Stepwise Mutation of an Antibody Fv Against a KTSC Domain-Containing Protein

The target was the KTSC domain-containing protein from Chlorobaculum, possibly one domain of it.

Target sequence: MIPYKNIHRLSSILAYELGDESIRIEFVSGAVREYTYANVGRDHVEAMKKCATKGKGLGSYVMKNERHFIALREMRAAQKNT

Starting VH and VL, each numbered sequentially: VH: DVQLQESGPSLVKPSQTLSLTCSVTGDSISEGEWSWIRKFPGNRLEYMGFVNFAGDTDYNPSLKSRISITRDTSKNQYYLDLNSVTTEDTATYYCANNDTGYWGQGTLVTVSA VL: DIVLTQSPATLSVTPGNSVSLSCRASQSVGLLLHWYQQKSHESPRLLIKYASIRASGIPSRFSGSGSGTDFTLSINSVETEDFGMYFCQQLNSLPATFGGGTKLEIK

The predicted pose of the binder on its target:
Amino acid sequence: MIPYKNIHRLSSILAYELGDESIRIEFVSGAVREYTYANVGRDHVEAMKKCATKGKGLGSYVMKNERHFIALREMRAAQKNT
Amino acid sequence: DVQLQESGPSLVKPSQTLSLTCSVTGDSISEGEWSWIRKFPGNRLEYMGFVNFAGDTDYNPSLKSRISITRDTSKNQYYLDLNSVTTEDTATYYCANNDTGYWGQGTLVTVSA
Amino acid sequence: DIVLTQSPATLSVTPGNSVSLSCRASQSVGLLLHWYQQKSHESPRLLIKYASIRASGIPSRFSGSGSGTDFTLSINSVETEDFGMYFCQQLNSLPATFGGGTKLEIK
């Protein structure tokens, strides 16, 4: 994983790893999250990649959008079970 | 099964700090978003804030200067501190995970001289 | 803050009939809306998550619809156990505000 620069020193993000259609994020808490085109959509993944490489805004982006990401995963799970 | 249980004092004097504990079983607070919500007399619900899987917090702006939400992942507990309480803070306090919809039983806290 | 307006405030129904409860948001919340039931002396119980997904263990007579600003909870063939308070909650923006509730009572 690549260390997150954390330019504002306010983020709980330690590091990230960029895939072709994904981003993995490691947090200070020890949590690891993977966001893919399949689970949150291309626009979100690419926006997070931009924040990650800039070293700012990634933590805020995740916190603001995590409820939306969960909603997307829940809706896909419900469709598979119908 | 996920269970949440609030604990703490039922009576707090004005100007003191209200401190509550949420004990979680059946799920790890290292995952998800863990919130405090209160219900006033008259059935009004107010979302107070959360601590999430990353350890980040976000608070209702109406409470921002008085509220602190913390956690201890080794105990699987998270906490509410509400400073400088008044009688308007009398309510039933719930801990909850909003994405799974599990709530605690609630604990009535009365603020009275 | 996003304001959720629930209507009607009170809804009287004879068991066996069907009802619809409204929740309207002051701005779009997409699909990030939950419905809760709260009976006297109990904590809220999640009925519908993300506008339309029934929570585990919830009877099929409960359903949700809508998106954006206009949401409906439908209860087909109301049973006596369904009487109580119903709240909507939006999760789009903090604070994750609640509606004022609809009381469902026996006619």

All structures and binding outcomes reported here were computed; none was measured.

1. VL Tyr50→Thr in CDR-L2 and VL Leu91→Phe in CDR-L3 were introduced together. The double variant was predicted to associate with the target far less readily than the template, which was retained. In the template, VL Tyr50 lay against target Ile70, Ala71 and Glu74, while VL Leu91 packed on target Arg67 and made a backbone hydrogen bond to it. The variant's modelled pose was too uncertain to show which contacts survived. Thr is smaller than Tyr and lacks its aromatic ring, so lost packing probably contributed, but the two mutations could not be separated.

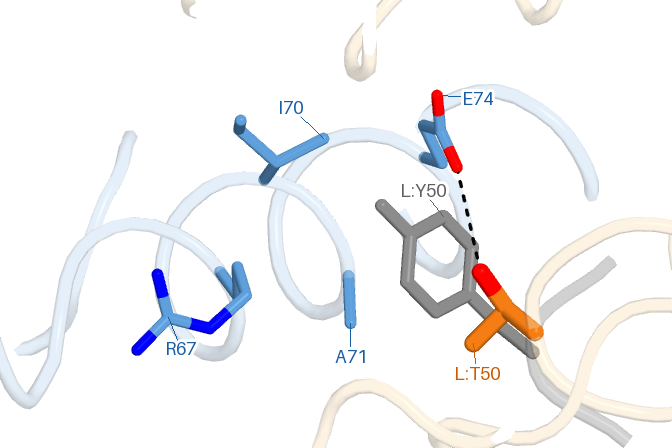
Close-up of VL Tyr50→Thr, with the old side chain in gray, the new one in orange and target residues Arg67, Ile70, Ala71 and Glu74 in blue. In every panel, a dashed line is a polar contact in that particular model; the text follows the consensus of the predictions, so the two can differ.

2. VL Lys49→Ser, at a framework position beside CDR-L2, was tested alone. There was reason to expect that this mutation made binding to the target much weaker, and the template stood. VL Lys49 had formed a salt bridge with target Glu74. Ser is short and uncharged, so it could not replace that ionic contact. This loss is the likeliest reason for the decline, although the variant's own pose was not reliable enough to confirm it.

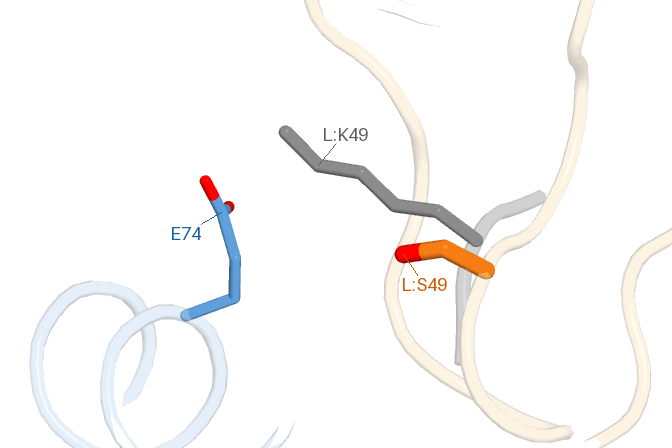
Close-up of VL Lys49→Ser laid onto the template's pose, with target Glu74 shown.

3. VH Phe53→Glu in CDR-H2 was combined with VL Leu91→Trp in CDR-L3. With this pair, predicted binding to the target got much worse, and neither mutation was kept. VH Phe53 had packed on target Phe27, Arg33 and Glu66, and its backbone had hydrogen-bonded to target Ser29. VL Leu91 had covered target Arg67. Glu replaced an aromatic ring with a negative charge in a site that included target Glu66, which plausibly cost both packing and electrostatics. The effect of Trp could not be isolated, and the variant's contacts could not be assigned with confidence.

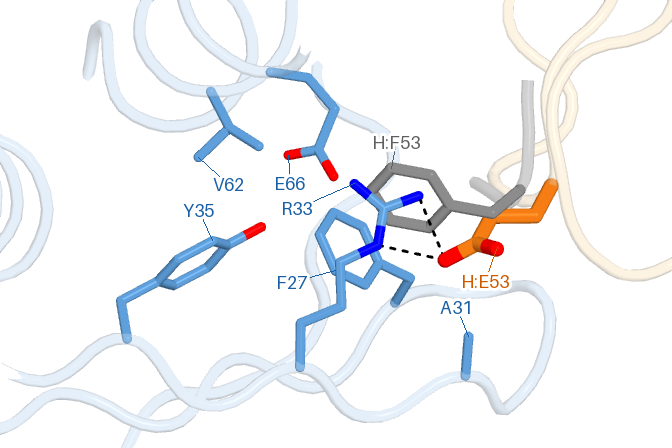
Close-up of VH Phe53→Glu, with target residues Phe27, Ala31, Arg33, Tyr35, Val62 and Glu66 shown.

4. VH Ile29→Val in CDR-H1 and VL Leu91→Thr in CDR-L3 were made together. For this variant the predicted binding affinity declined sharply, so the template was unchanged. VH Ile29 had no steady contact with the target, whereas VL Leu91 packed on target Arg67 and hydrogen-bonded to it through its backbone. Thr offers less nonpolar surface than Leu, which may have weakened that packing. No dependable pose was obtained for the variant, and the pairing left the individual contributions open.

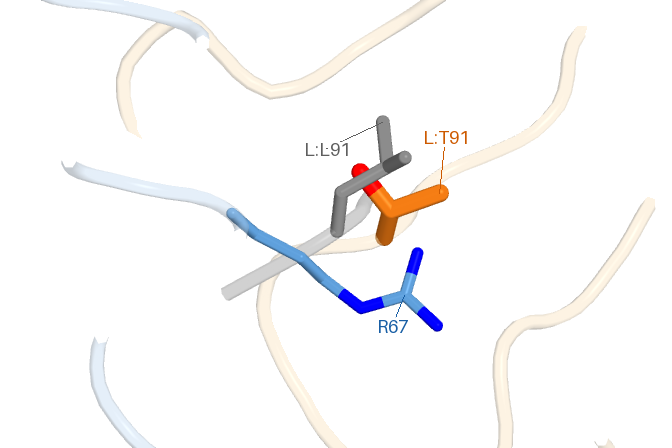
Close-up of VL Leu91→Thr, with target Arg67 shown.

5. VH Asp99→Gln in CDR-H3 was paired with VL Gly30→Glu in CDR-L1. The variant was predicted to associate with the target more readily than the template, and both mutations were carried forward. VH Gln99 kept the packing on target Ile70 that Asp99 had made. VL Gly30 had made no steady contact, and Glu30 came only marginally within reach of target His68. Removing the negative charge of Asp beside a nonpolar Ile may have helped, but the contacts changed too little to divide the credit.

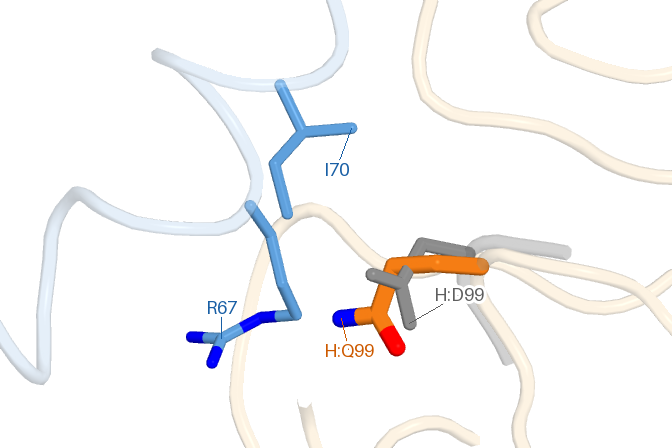
Close-up of VH Asp99→Gln, with target residues Arg67 and Ile70 shown.

6. VL Leu32→Asp in CDR-L1 was tested alone. There was reason to expect that it made binding to the target much weaker, and it was not adopted. VL Leu32 had packed on target Arg67, His68 and Ala71. Asp is smaller and charged, so it would fill this site less well and bring a charge against the nonpolar Ala71. That cost apparently outweighed any attraction to target Arg67, though the modelled pose was too uncertain to show the new arrangement.

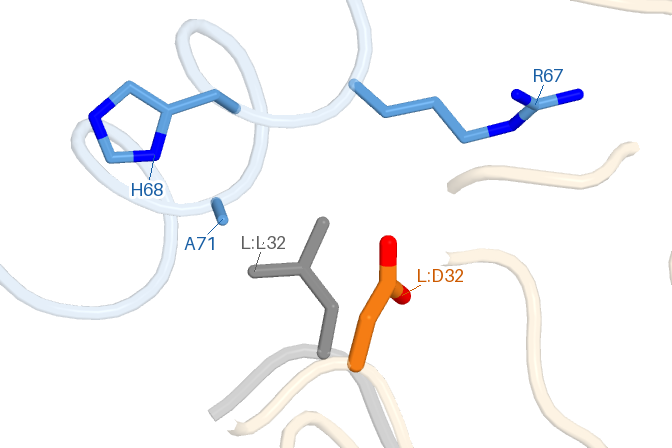
Close-up of VL Leu32→Asp, with target residues Arg67, His68 and Ala71 shown.

7. VH Ile29→Val in CDR-H1 was tested alone. With this mutation, predicted binding to the target stayed about where it was, and the template kept Ile29. Neither side chain made a steady contact with the target. Both are nonpolar and branched, differing by a single carbon, so a near-neutral result was reasonable. It also suggested that VL Leu91→Thr had caused most of the loss in step 4, although that pair had been tested in an earlier template.

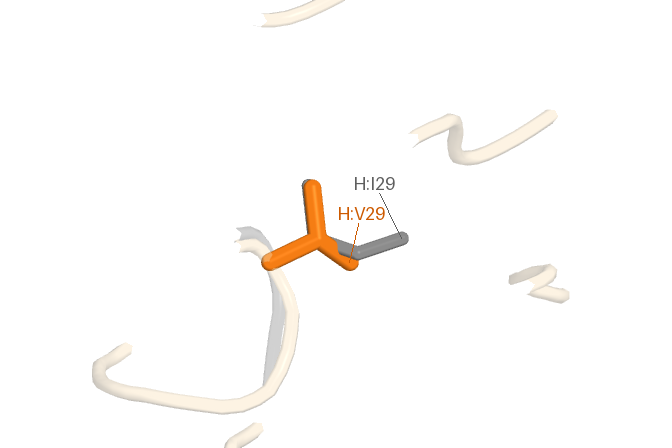
Close-up of VH Ile29→Val, where no target residue is close enough to be drawn.

8. VH Gly32→Asp in CDR-H1 was tested alone. The predicted binding affinity held roughly steady, and the mutation was not carried forward. Gly32 had only grazed target Arg33, and Asp32 did no more. Although the two charges are opposite, no salt bridge was modelled, which may explain the absence of a gain. Elsewhere, VL Tyr50 no longer packed on target Ile70, without a clear predicted penalty.

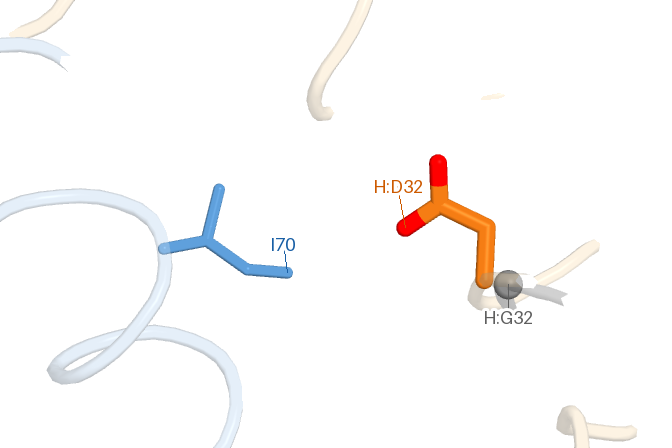
Close-up of VH Gly32→Asp, with target Ile70 shown.

9. VH Glu33→Tyr in CDR-H1 and VL Asn92→Leu in CDR-L3 were introduced together. The variant was predicted to associate with the target less readily than the template, which remained in place. VH Glu33 had formed a salt bridge with target Arg67; Tyr33 packed instead on target Glu66 and Ile70. VL Asn92 had hydrogen-bonded to target His68, whereas Leu92 made only slight contact with target Arg67 and His68. A new hydrogen bond from VL Glu30 to target His68 did not compensate. Two polar contacts had been exchanged for mainly nonpolar ones, a likely but inseparable pair of costs.

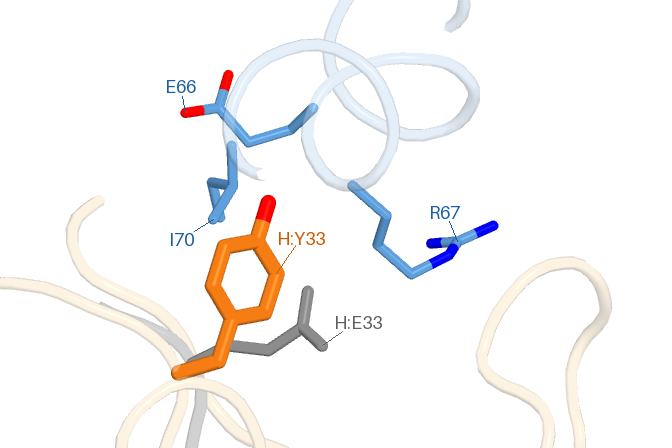
Close-up of VH Glu33→Tyr, with target residues Glu66, Arg67 and Ile70 shown.

10. VH Ile29→Asp and VH Glu33→Gln, both in CDR-H1, were combined. There was reason to expect that the pair made binding to the target weaker, and neither was kept. Asp29, like Ile29, made no steady contact. Gln33 still packed on target Arg67 and gained a hydrogen bond to target Glu66, but it carried no charge and lost the salt bridge to Arg67. That loss is a plausible cause. It was not offset by a new salt bridge from VH Glu31 to target Arg73, a hydrogen bond from VH Asn52 to target Glu66, or packing of VH Phe53 on target Ala31.

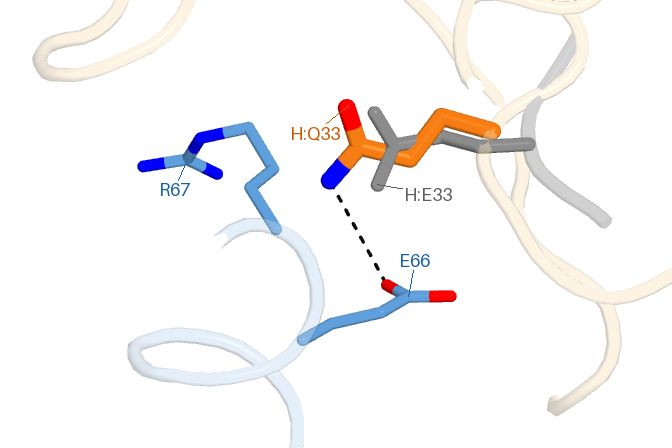
Close-up of VH Glu33→Gln, with target residues Glu66 and Arg67 shown.

11. VH Asn52→His and VH Phe53→Tyr, both in CDR-H2, were made together. With these mutations, predicted binding to the target got worse, and the template was retained. His52 packed on target Met63, which Asn52 had only brushed. Tyr53 preserved the packing on target Phe27, Arg33 and Glu66 and added hydrogen bonds to target Tyr35 and Glu66, while the backbone bond to target Ser29 disappeared. On balance the contacts looked no poorer, so they did not explain the decline or show which mutation was responsible.

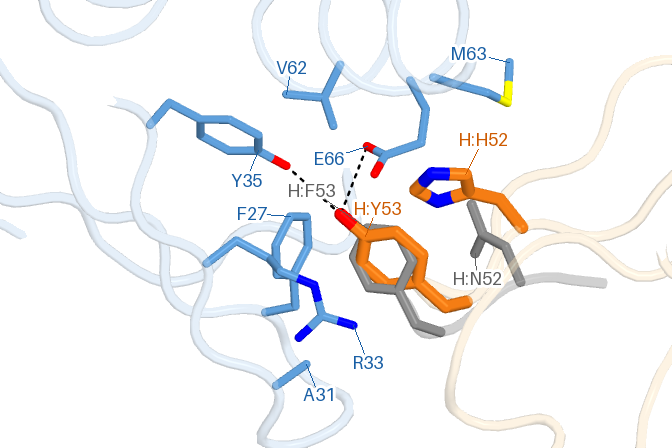
Close-up of VH Asn52→His and VH Phe53→Tyr, with target residues Phe27, Ala31, Arg33, Tyr35, Val62, Met63 and Glu66 shown.

12. VH Ala54→Ser in CDR-H2 was tested alone. The predicted binding affinity was essentially unchanged, and Ala54 stayed in the template. Both side chains packed on target Phe27. Ser is only slightly larger than Ala, and its hydroxyl formed no modelled hydrogen bond with the target, which fits the lack of any clear effect.

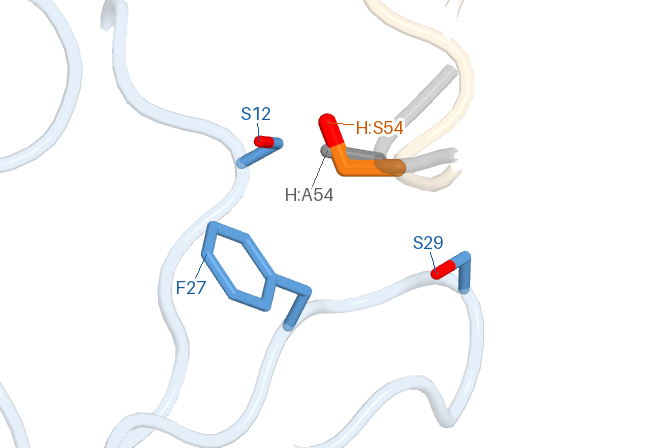
Close-up of VH Ala54→Ser, with target residues Ser12, Phe27 and Ser29 shown.

13. VL Ile53→Met and VL Ala55→Met, both in CDR-L2, were introduced together. The variant was predicted to associate with the target more readily than the template, and both Met residues were carried forward. Ile53 had packed on target Glu74, Met75 and Ala78; Met53 touched the same three residues more lightly. Position 55 made no steady contact before or after. VL Tyr50 also lost its packing on target Ile70, and VL Leu91 its backbone hydrogen bond to target Arg67. The contacts therefore did not account for the gain.

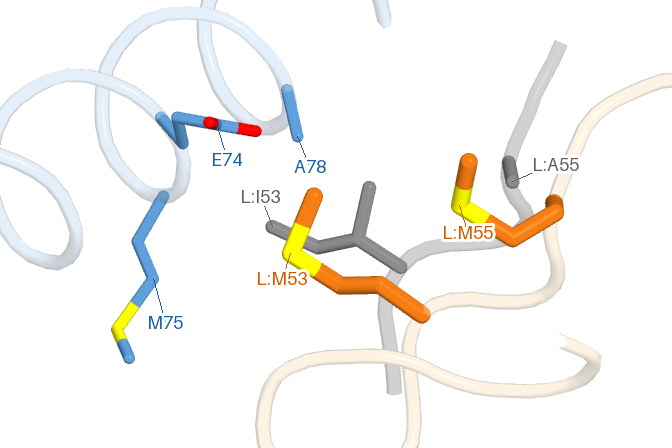
Close-up of VL Ile53→Met and VL Ala55→Met, with target residues Glu74, Met75 and Ala78 shown.

14. VH Phe50→Leu in CDR-H2 was tested alone. There was reason to expect that it made binding to the target stronger, and Leu50 entered the template. Both Phe50 and Leu50 packed on target Met63. The backbone hydrogen bond from VH Phe53 to target Ser29 was lost, as was the packing of VH Asp56 on target Met63. The smaller, flexible Leu may suit Met63 better, but the listed contacts did not demonstrate this.

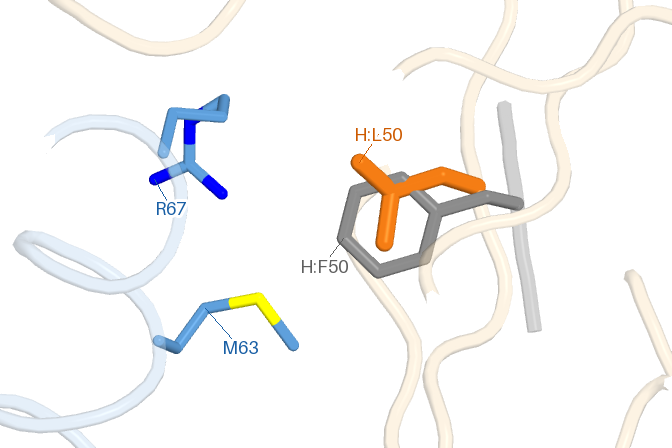
Close-up of VH Phe50→Leu, with target residues Met63 and Arg67 shown.

15. VH Asn52→Arg in CDR-H2 was combined with VL Leu94→Ile in CDR-L3. With this pair, predicted binding to the target got much worse, and neither mutation was adopted. Arg52 still packed on target Met63 but placed a positive charge near target Arg67. Ile94 kept the packing on Arg67 and lost that on Met63. VH Leu50 also lost Met63, VH Asp56 its hydrogen bond to target Ser12, and VL Leu32 its contact with target Ala71; VL Met53 gained packing on target Met75. Charge repulsion was a likely contributor, though not an isolated one.

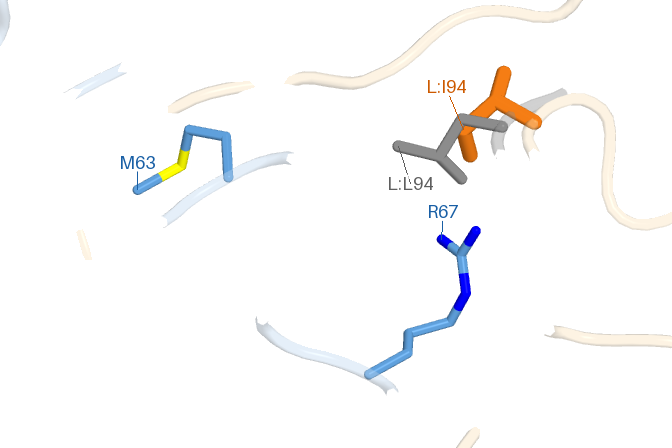
Close-up of VL Leu94→Ile, with target residues Met63 and Arg67 shown.

16. VL Glu30→Gly in CDR-L1, restoring the starting residue, was tested alone. The predicted binding affinity held about steady, and the template kept Glu30. Glu30 had made only a marginal contact with target His68, and Gly30 made none. So slight a contact probably contributed little. The result hinted that VH Asp99→Gln had supplied most of the gain in step 5, although the template had changed since then.

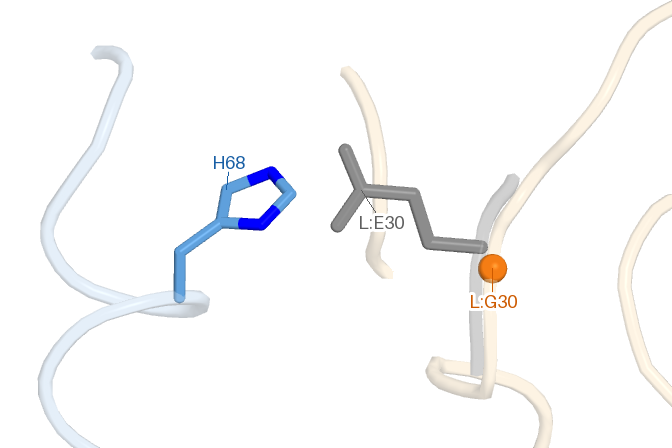
Close-up of VL Glu30→Gly, with target His68 shown.

17. VH Asn98→Arg in CDR-H3 was tested alone. The variant was predicted to associate with the target far less readily than the template, so Asn98 was retained. Asn98 had made no steady contact. Arg98 packed on target Arg67 but set two positive charges close together, and the salt bridge between VH Glu33 and Arg67 was lost. VH Leu50 no longer packed on target Met63, and VL Leu91 exchanged its packing on Arg67 for a backbone hydrogen bond. Repulsion at Arg67 was the most direct explanation.

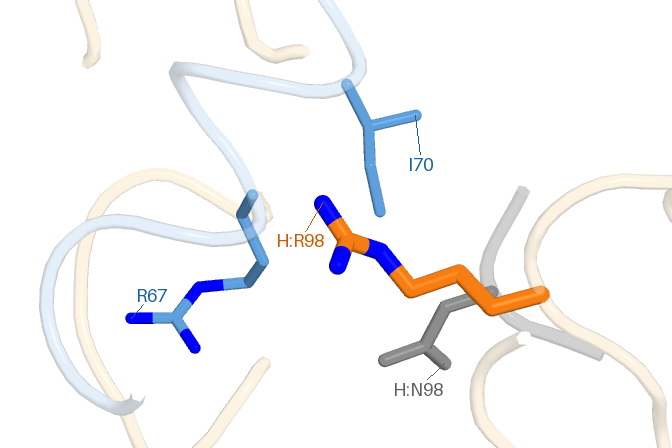
Close-up of VH Asn98→Arg, with target residues Arg67 and Ile70 shown.

18. VH Asn98→Tyr in CDR-H3 and VL Tyr50→Lys in CDR-L2 were made together. There was reason to expect that the pair made binding to the target much weaker, and neither was kept. Tyr98, like Asn98, made no steady contact. VL Tyr50 had packed on target Ala71, Glu74 and Met75 and hydrogen-bonded to Glu74; Lys50 formed a salt bridge with Glu74 but packed only on Ala71. VL Leu31 lost target Met75, and VL Leu32 lost target Arg67 and Ala71. The new ionic contact probably did not repay the lost packing, though Tyr98 may also have contributed.

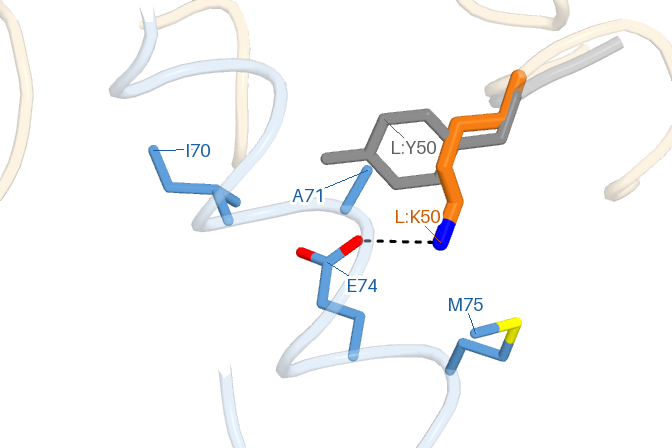
Close-up of VL Tyr50→Lys, with target residues Ile70, Ala71, Glu74 and Met75 shown.

The best design was the template reached at step 14, predicted to bind far better than the starting Fv. It carried VH Phe50→Leu and Asp99→Gln, with VL Gly30→Glu, Ile53→Met and Ala55→Met.

Final VH and VL: VH: DVQLQESGPSLVKPSQTLSLTCSVTGDSISEGEWSWIRKFPGNRLEYMGLVNFAGDTDYNPSLKSRISITRDTSKNQYYLDLNSVTTEDTATYYCANNQTGYWGQGTLVTVSA VL: DIVLTQSPATLSVTPGNSVSLSCRASQSVELLLHWYQQKSHESPRLLIKYASMRMSGIPSRFSGSGSGTDFTLSINSVETEDFGMYFCQQLNSLPATFGGGTKLEIK

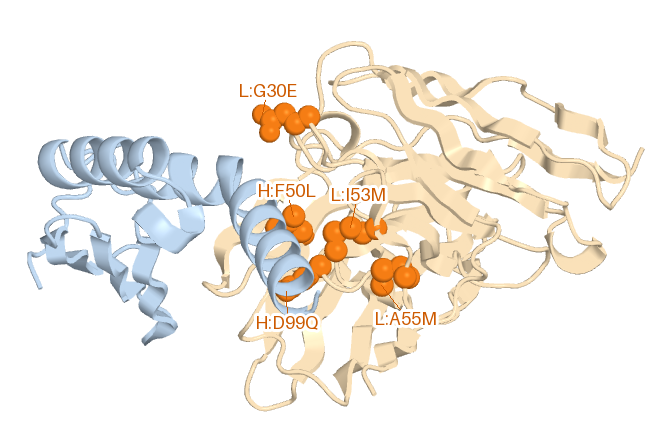
The whole final complex, with the target in pale blue, the binder in pale orange and the side chains that differ from the start as orange spheres.

The predictions favored a binder that matched the charges on this target and covered the nonpolar surface between them. VL Lys49 was best kept positive to pair with target Glu74. VH Glu33 was best kept negative opposite target Arg67, since Tyr and Gln both accompanied losses, each within a pair. Added positive charge near Arg67 was best avoided: Arg at VH 98 was strongly unfavorable alone, and Arg at VH 52 was so in combination.

For packing, VL Leu32 needed to stay nonpolar, and Leu was favored over Phe at VH 50 against target Met63. An aromatic residue at VL 50 and Phe at VH 53 appeared important, as did Leu at VL 91, but most of that evidence came from paired mutations. Gln at VH 99 and Met at VL 53 and 55 accompanied gains whose sources were not fully resolved. VH 29, VH 32, VH 54 and VL 30 tolerated the single mutations tested, making them poor places to seek large gains from similar substitutions.